A tyrosine at the edge of a run of glycines gives this site its character: a broad aromatic ring beside a strip of helix with almost no side chains. The target is an Hpt domain protein from Symmachiella, and Hpt domains are known for relaying phosphoryl groups in bacterial signaling. The binder is a nanobody, a single antibody domain that reaches its target mainly through three loops, CDR1, CDR2 and CDR3.

Target sequence: MNSTQTSGPIFSDFADDPDFEDLLEMFAETVGERRVLLQQQFRAGNVDDMRVTAHQLKGAGGGYGFDGLSSVAAELEQACKENDIDRVGQSLDTVLEYMGRIQA

Starting nanobody: EVQLQASGGGLVQPGGSLRLSCAASGITFSPDGMSWYRQAPGKQREVVATINNFFPPYYQDSVEGRFTISRDMAKNTVYLQMNSLKPEDTAVYFCNALVVRGTAVLYWGQGTQVTVSS

Folding the sequences together gives this model.
Amino acid sequence: MNSTQTSGPIFSDFADDPDFEDLLEMFAETVGERRVLLQQQFRAGNVDDMRVTAHQLKGAGGGYGFDGLSSVAAELEQACKENDIDRVGQSLDTVLEYMGRIQA
Amino acid sequence: EVQLQASGGGLVQPGGSLRLSCAASGITFSPDGMSWYRQAPGKQREVVATINNFFPPYYQDSVEGRFTISRDMAKNTVYLQMNSLKPEDTAVYFCNALVVRGTAVLYWGQGTQVTVSS
């Protein structure tokens, strides 16, 4: 059994910049919606749609100061490109865990 | 230097429509995203809608279904179509541009007044 690390909240590299405050709140809401979408895509077997969603998360991670999100999303994207269903499931779990920890 | 110019505001009756635009100049590359914000007197600035290279458009709950964000990538211009306007939409509207080159930078623009009143 892979014991998940005790999860604390994850904050943006820009969390202390007042100019990013509203964008980070919006980003956190968007991440919540994307988390649900990824789960729905996986249940439906829509691996190519998951690839697109993962690609979007990879780009967004860098833009919003969540380099960890970019890293885990890149792994999910690659698993989807290869159509490696076991890797997709494993990398999805990692992405969903990270996304659940994001706070504005 | 980077400059953003918002335009298209005005006085409109409740239920009316306005189309805002905001052009970014002085940029040698396309922004990664552009957002519309608004600020009513005595209130904090709030994000209204965002369009970027990463996600489908985002809308604040109070405007979803009534407002539509779009952009012209060639002109580095973002638009906000505002339909079914309400008095609570009265505010100064302005935009920003997100540019990511190693790190993220926000450039803020001048605003345009939108007043919804009978």
């Amino acid at each position: 059994m892979n014991s998940t690390q005790t999860s604390g909240p994850i904050f943006s590299d820009f969390a202390d910049d007042p100019d990013f405050e509203d964008l980070l709140e919006m980003f956190a809401e968007t991440v919540g919606e994307r988390r649900v979408l990824l789960q729905q895509q996986f249940r439906a077997g829509n691996v190519d749609d998951m690839r697109v969603t993962a690609h979007q998360l990879k780009g967004a991670g860098g833009g919003y100061g969540f380099d960890g999100l970019s890293s885990v999303a890149a792994e999910l994207e690659q698993a989807c490109k290869e159509n490696d269903i076991d890797r997709v499931g494993q990398s999805l779990d990692t992405v969903l865990e990270y996304m659940g920890r994001i706070q504005a | 230097e980077v400059q953003l110019q918002a335009s298209g505001g005005g006085l409109v009756q409740p239920g009316g429509s306005l189309r805002l635009s905001c052009a970014a100049s002085g940029i040698t590359f396309s922004p990664d995203g552009m957002s519309w914000y608004r600020q009513a007197p005595g209130k904090q600035r709030e994000v209204v809608a965002t369009i970027n290279n990463f996600f489908p458009p985002y809308y604040q709950d109070s405007v979803e279904g009534r407002f539509t964000i779009s952009r012209d990538m060639a002109k580095n211009t973002v638009y906000l179509q505002m339909n079914s306007l309400k008095p609570e939409d009265t505010a100064v509207y302005f935009c920003n541009a997100l540019v990511v080159r190693g790190t993220a930078v926000l450039y803020w623009g001048q605003g345009t007044q939108v007043t919804v009143s009978s």

Residues are numbered sequentially along each chain. The tyrosine is Tyr64 of the target, next to Gly62 and Gly63, with Ala60 and Gly59 close by. Around them lie greasy residues (Phe14, Phe20, Leu23, Met26, Phe27) and acidic ones (Asp19, Asp22, Glu29). Every structure here is a computer model, and every verdict on binding is computed from such models, not measured at the bench.

Each round edited the best design so far, called the template. The starting nanobody had no dependable modelled placement on the target, so its contacts could not be read.

### Round 1: serine 35 to glycine, phenylalanine 55 to tryptophan

This pair removed a small polar side chain in CDR1 and enlarged an aromatic one in CDR2. Predicted affinity was lower, and the template stayed as it was. Neither the old nor the new pose was reliable enough to explain the drop, or to say which edit mattered.

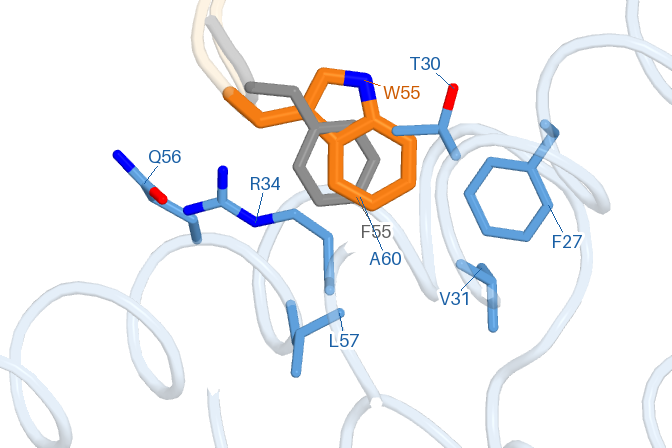
Phenylalanine 55 to tryptophan, with target residues including Phe27, Gln56 and Ala60. These views use one predicted model apiece and draw its polar contacts as dashes; the text follows the consensus of the predictions, so the two can differ.

### Round 2: asparagine 96 to phenylalanine, alanine 104 to valine

Both edits put more greasy bulk into CDR3. The pair was computed to be unfavorable, so the template was kept. With no trustworthy placement before or after, the cause stays open.

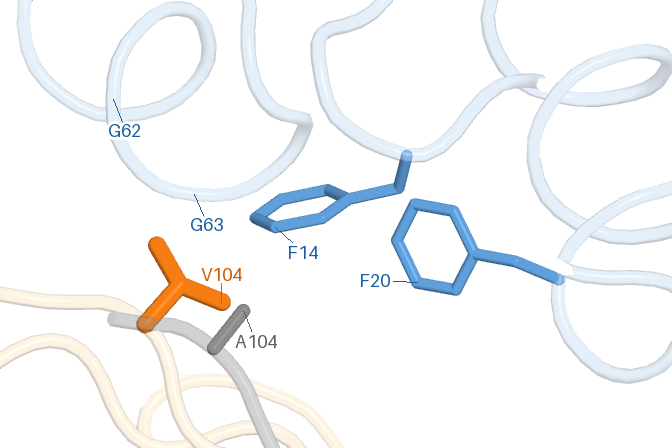
Alanine 104 to valine, with the target's Phe14, Phe20, Gly62 and Gly63.

### Round 3: phenylalanine 54 to leucine, alanine 104 to isoleucine

Here a CDR2 ring gave way to a smaller aliphatic side chain, while position 104 in CDR3 grew. The modelled interaction got weaker, and the template did not change. Once more the models gave no contacts firm enough to separate the two edits.

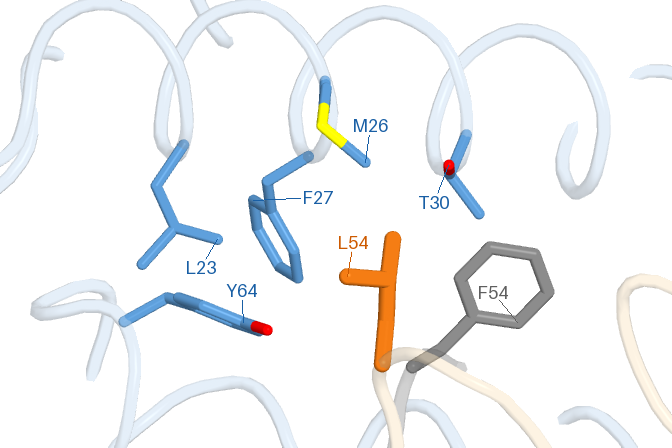
Phenylalanine 54 to leucine, with the old binder laid onto the new pose and the target's Leu23, Met26, Phe27, Thr30 and Tyr64.

### Round 4: leucine 106 to arginine

This single edit replaced a greasy CDR3 side chain with a long, positively charged one. Predicted affinity fell, leaving the template in place. The poses were too uncertain to show what the leucine had been doing or where the arginine went.

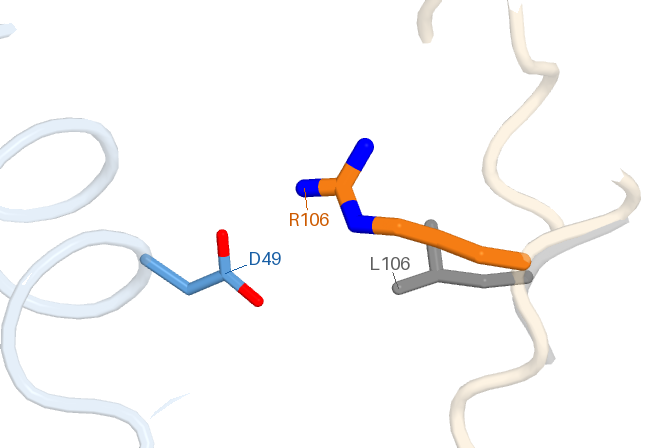
Leucine 106 to arginine, with the old binder laid onto the new pose and the target's Asp49.

### Round 5: aspartate 32 to phenylalanine, leucine 98 to tryptophan

One aromatic residue entered CDR1 and another entered CDR3. Predicted affinity rose sharply, and this design became the template. The model now had a clear placement: Phe32 lay against the target's Ala60, Gly63 and Tyr64, while Trp98 met Phe20, Leu23 and Tyr64 and hydrogen-bonded to the backbone of Gly63. Flat rings probably suit this tyrosine-and-glycine surface, though the pair cannot show how much each edit contributed.

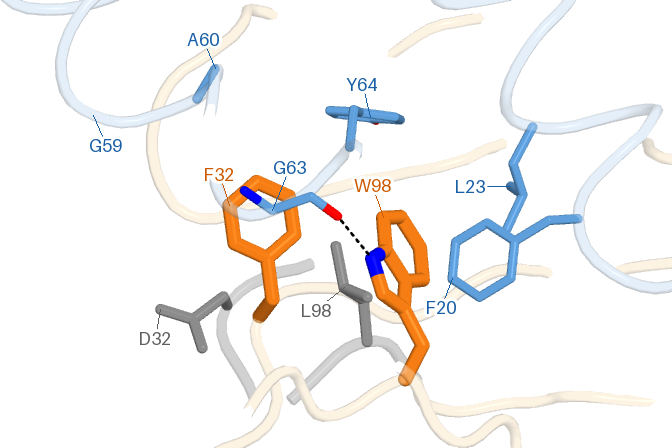
Leucine 98 to tryptophan and aspartate 32 to phenylalanine, with the target's Phe20, Leu23, Ala60, Gly63 and Tyr64.

### Round 6: phenylalanine 32 to histidine

The CDR1 ring stayed aromatic but became smaller and more polar. The edit was computed to be unfavorable, and the template held. His32 kept Gly63 but lost Ala60 and Tyr64. Elsewhere, the binder's Arg45 moved its salt bridge from the target's Asp19 to Asp22. Histidine's polarity likely fits this greasy contact less well.

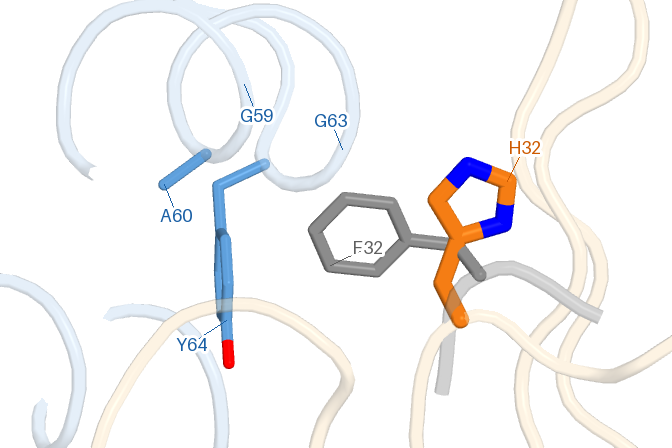
Phenylalanine 32 to histidine, with the target's Gly59, Ala60, Gly63 and Tyr64.

### Round 7: asparagine 52 to tyrosine, tyrosine 58 to asparagine

These two CDR2 edits moved a ring from one position to another. The modelled interaction became weaker, so the template was retained. Asn52 had hydrogen-bonded to the target's Tyr64, whereas Tyr52 only stacked against it. At position 58, contact with Met26 survived, but a hydrogen bond to Glu29 was exchanged for one to Thr30. The lost bond to Tyr64 may have contributed, but the edits were not tested apart.

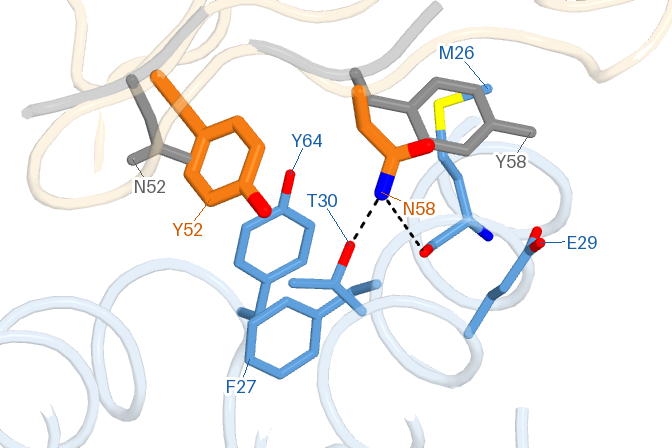
Tyrosine 58 to asparagine and asparagine 52 to tyrosine, with the target's Met26, Glu29, Thr30 and Tyr64.

### Round 8: phenylalanine 55 to lysine

A greasy CDR2 ring was replaced by a flexible, charged chain. Predicted affinity decreased severely, and the template was unchanged. Phe55 had nestled among the target's Phe27, Thr30, Gln56, Leu57 and Ala60; with Lys55, the model lost its dependable placement. A positive charge is probably a poor match for this largely nonpolar pocket.

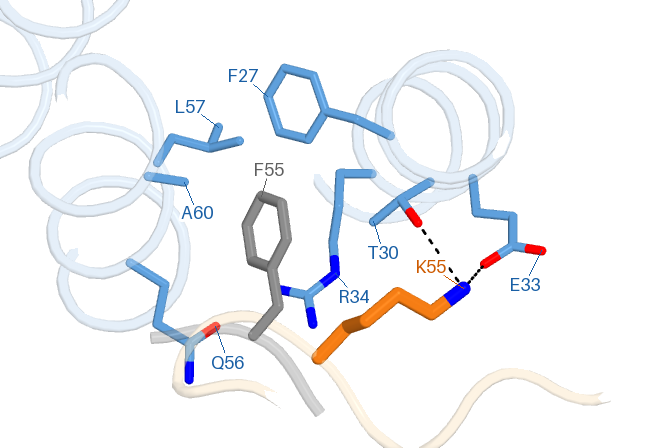
Phenylalanine 55 to lysine, with target residues including Phe27, Thr30, Gln56 and Ala60.

### Round 9: phenylalanine 32 to alanine, phenylalanine 55 to tryptophan

This pair stripped the ring from CDR1 and enlarged the one in CDR2. Predicted affinity was lower, and the template carried on. Ala32 kept only a faint touch on the target's Gly63, while Trp55 held all of Phe55's contacts and added Arg34. Losing the ring at 32 is a plausible cause, but the larger ring at 55 cannot be cleared.

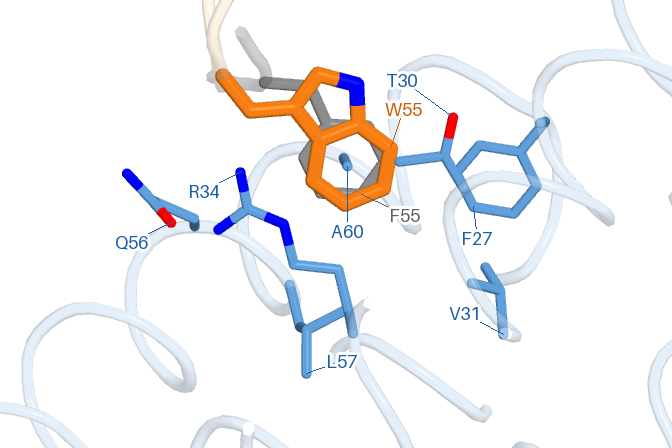
Phenylalanine 55 to tryptophan, with target residues including Phe27, Thr30, Arg34 and Ala60.

### Round 10: phenylalanine 54 to asparagine, leucine 106 to glutamate

Two greasy side chains, one in CDR2 and one in CDR3, became polar or charged. The pair was computed to be highly unfavorable; the template remained. Phe54 had covered the target's Gln56, Gly59 and Ala60, and Leu106 had touched Asp19 and Phe20. Neither replacement had a reliable placement. Glutamate near Asp19 would probably meet repulsion, but the shares of the loss are unknown.

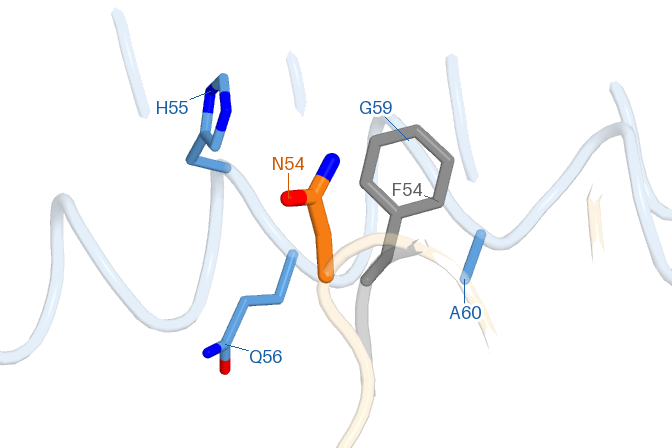
Phenylalanine 54 to asparagine, with the variant laid onto the earlier design's pose and the target's Gln56, Gly59 and Ala60.

### Round 11: leucine 106 to valine

This CDR3 edit stayed greasy and merely shortened the side chain. Even so, the modelled interaction got far weaker, and the template stood. The contacts with the target's Asp19 and Phe20 could no longer be placed with confidence. Valine may be too short to fill the space leucine occupied, though so large a fall from so small a change is not fully explained.

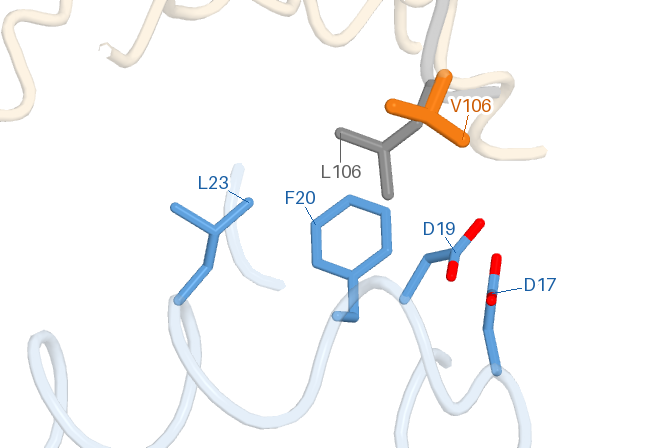
Leucine 106 to valine, with the variant laid onto the earlier design's pose and the target's Asp19, Phe20 and Leu23.

### Round 12: asparagine 52 to aspartate, phenylalanine 54 to tyrosine

Both CDR2 edits kept much of the original shape while changing its polarity. Predicted affinity increased greatly, and the pair was carried forward as the new template. Asp52 preserved the hydrogen bond to the target's Tyr64 and also rested against it. Tyr54 kept Gly59 and Ala60 but gave up Gln56. Arg45 paired with Asp22 instead of Asp19, and Phe55 gained Tyr64. Keeping the bond and the ring probably helped, but the credit cannot be divided.

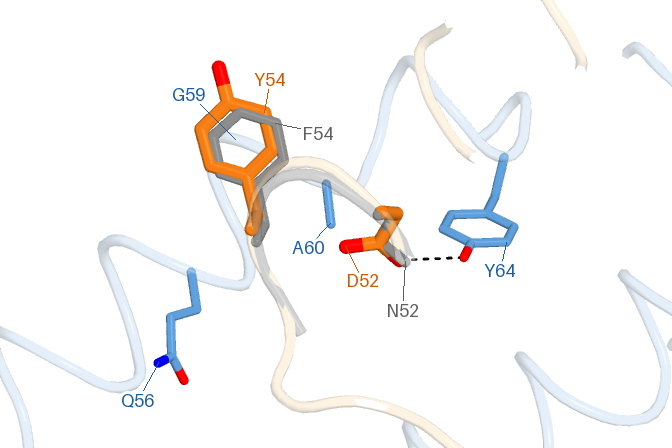
Phenylalanine 54 to tyrosine and asparagine 52 to aspartate, with the target's Gln56, Gly59, Ala60 and Tyr64.

### Round 13: phenylalanine 32 to tryptophan, threonine 50 to methionine

Both side chains grew, one in CDR1 and one at the base of CDR2. Predicted affinity dropped steeply, so the template was not replaced. Trp32 kept the target's Ala60 and Gly63 but lost Tyr64, as did Phe55. Met50 added Leu23 and Tyr64 to the Met26 contact that Thr50 already had. The extra bulk may have disturbed neighboring contacts, yet the contact list alone does not account for such a loss.

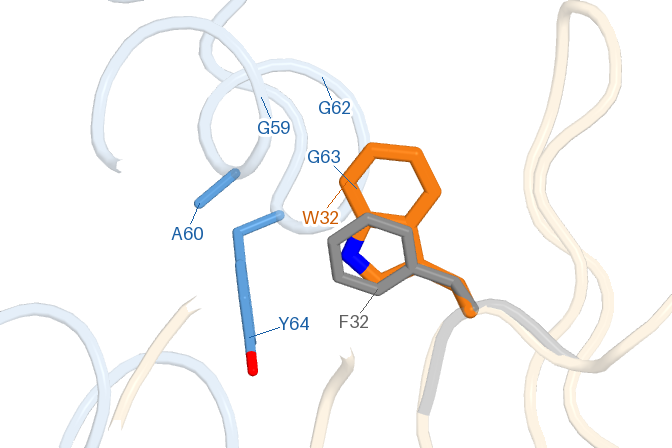
Phenylalanine 32 to tryptophan, with the target's Ala60, Gly62, Gly63 and Tyr64.

### Round 14: phenylalanine 55 to leucine

A CDR2 ring became a smaller, still greasy side chain. The edit was computed to be favorable, and it joined the template. Leu55 held on to the target's Phe27, Gln56 and Ala60 while giving up Thr30, Leu57 and Tyr64. Fewer contacts do not explain a gain; perhaps a compact nonpolar side chain simply fits better here.

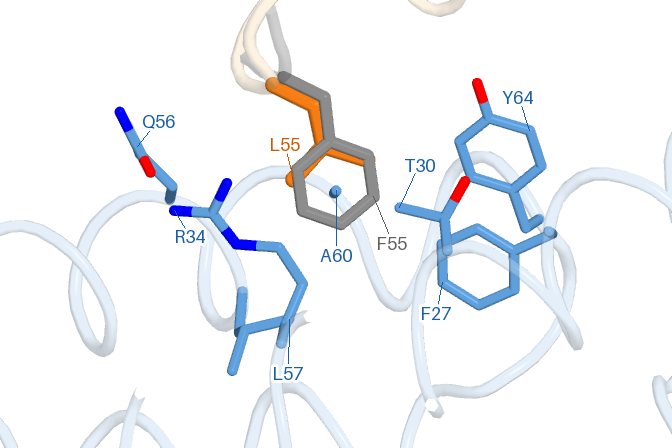
Phenylalanine 55 to leucine, with target residues including Phe27, Gln56, Ala60 and Tyr64.

### Round 15: tryptophan 98 to leucine

This edit returned CDR3 position 98 to its starting residue. Predicted affinity fell, and the template kept its tryptophan. Leu98 reached only the target's Phe20, losing Leu23, Tyr64 and the hydrogen bond to Gly63's backbone. Nearby, Val100 also lost Phe14 and Gly63. Leucine has neither the broad ring nor the hydrogen-bonding group of tryptophan, which likely explains the drop.

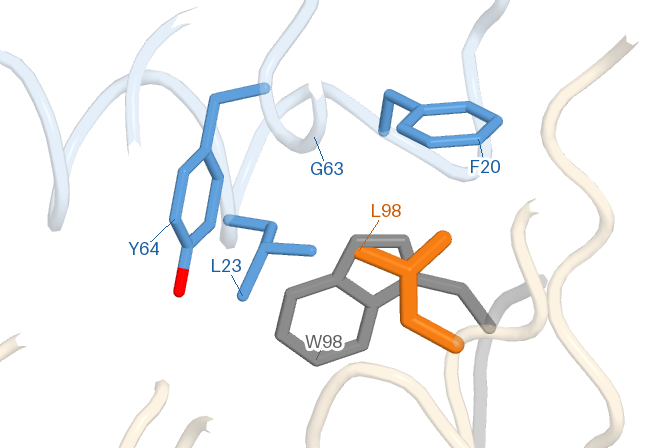
Tryptophan 98 to leucine, with the target's Phe20, Leu23, Gly63 and Tyr64.

### Round 16: phenylalanine 32 to leucine

The CDR1 side chain remained greasy but lost its ring. The modelled interaction weakened, and the template was left alone. Leu32 still met the target's Gly63 but not Ala60 or Tyr64. Without a flat aromatic face, it probably covers this surface less well.

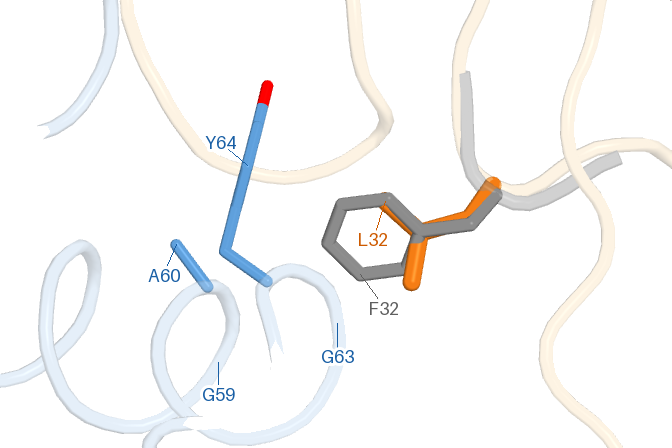
Phenylalanine 32 to leucine, with the target's Gly59, Ala60, Gly63 and Tyr64.

### Round 17: valine 105 to glutamate

A greasy CDR3 side chain became negatively charged. Predicted affinity was essentially unchanged, and the template was kept. Val105 had only grazed the target's Phe20, and Glu105 made no lasting contact. A side chain so little involved probably has little to lose.

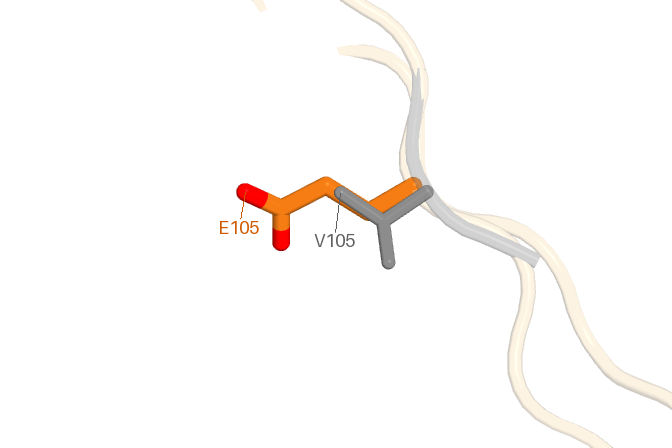
Valine 105 to glutamate, with no target residue close enough to be drawn.

### What this target wants from a binder

The best design overall was the one from round 14, with a predicted affinity far above that of the starting nanobody.

Final nanobody: EVQLQASGGGLVQPGGSLRLSCAASGITFSPFGMSWYRQAPGKQREVVATIDNYLPPYYQDSVEGRFTISRDMAKNTVYLQMNSLKPEDTAVYFCNAWVVRGTAVLYWGQGTQVTVSS

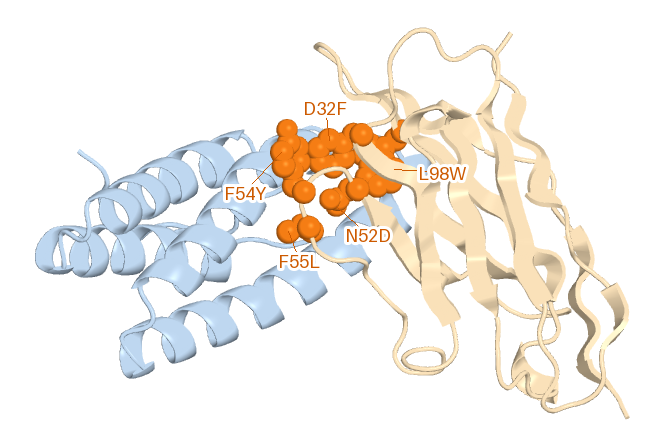
The whole final complex, with the target in pale blue, the binder in pale orange and the side chains that differ from the start as orange spheres.

The predictions favor an aromatic surface laid over the target's Tyr64, Gly63 and Ala60. Position 32 wants phenylalanine: histidine and leucine each did worse alone, and alanine and tryptophan did worse in pairs. Position 98 wants tryptophan, which adds a hydrogen bond to Gly63's backbone.

In CDR2, position 55 favors a compact, greasy side chain. Leucine beat phenylalanine, lysine was strongly disfavored, and tryptophan appeared only in pairs that lost. Aspartate at 52 and tyrosine at 54 look good together, but their separate worth is untested. In CDR3, position 106 wants leucine beside Phe20 and Asp19; valine and arginine both lost on their own, as did glutamate in a pair.

Support comes from Arg45, whose positive charge pairs with the target's Asp22. Asp61 sits near Glu29, a like-charge pairing that a future edit might relieve. The main things to avoid are charge in the greasy pocket at 55 and losing the ring at 32 or 98. Added bulk at 50 or 104 also deserves caution, though it was only tried alongside other edits. Position 105 seems free to vary, at least between valine and glutamate.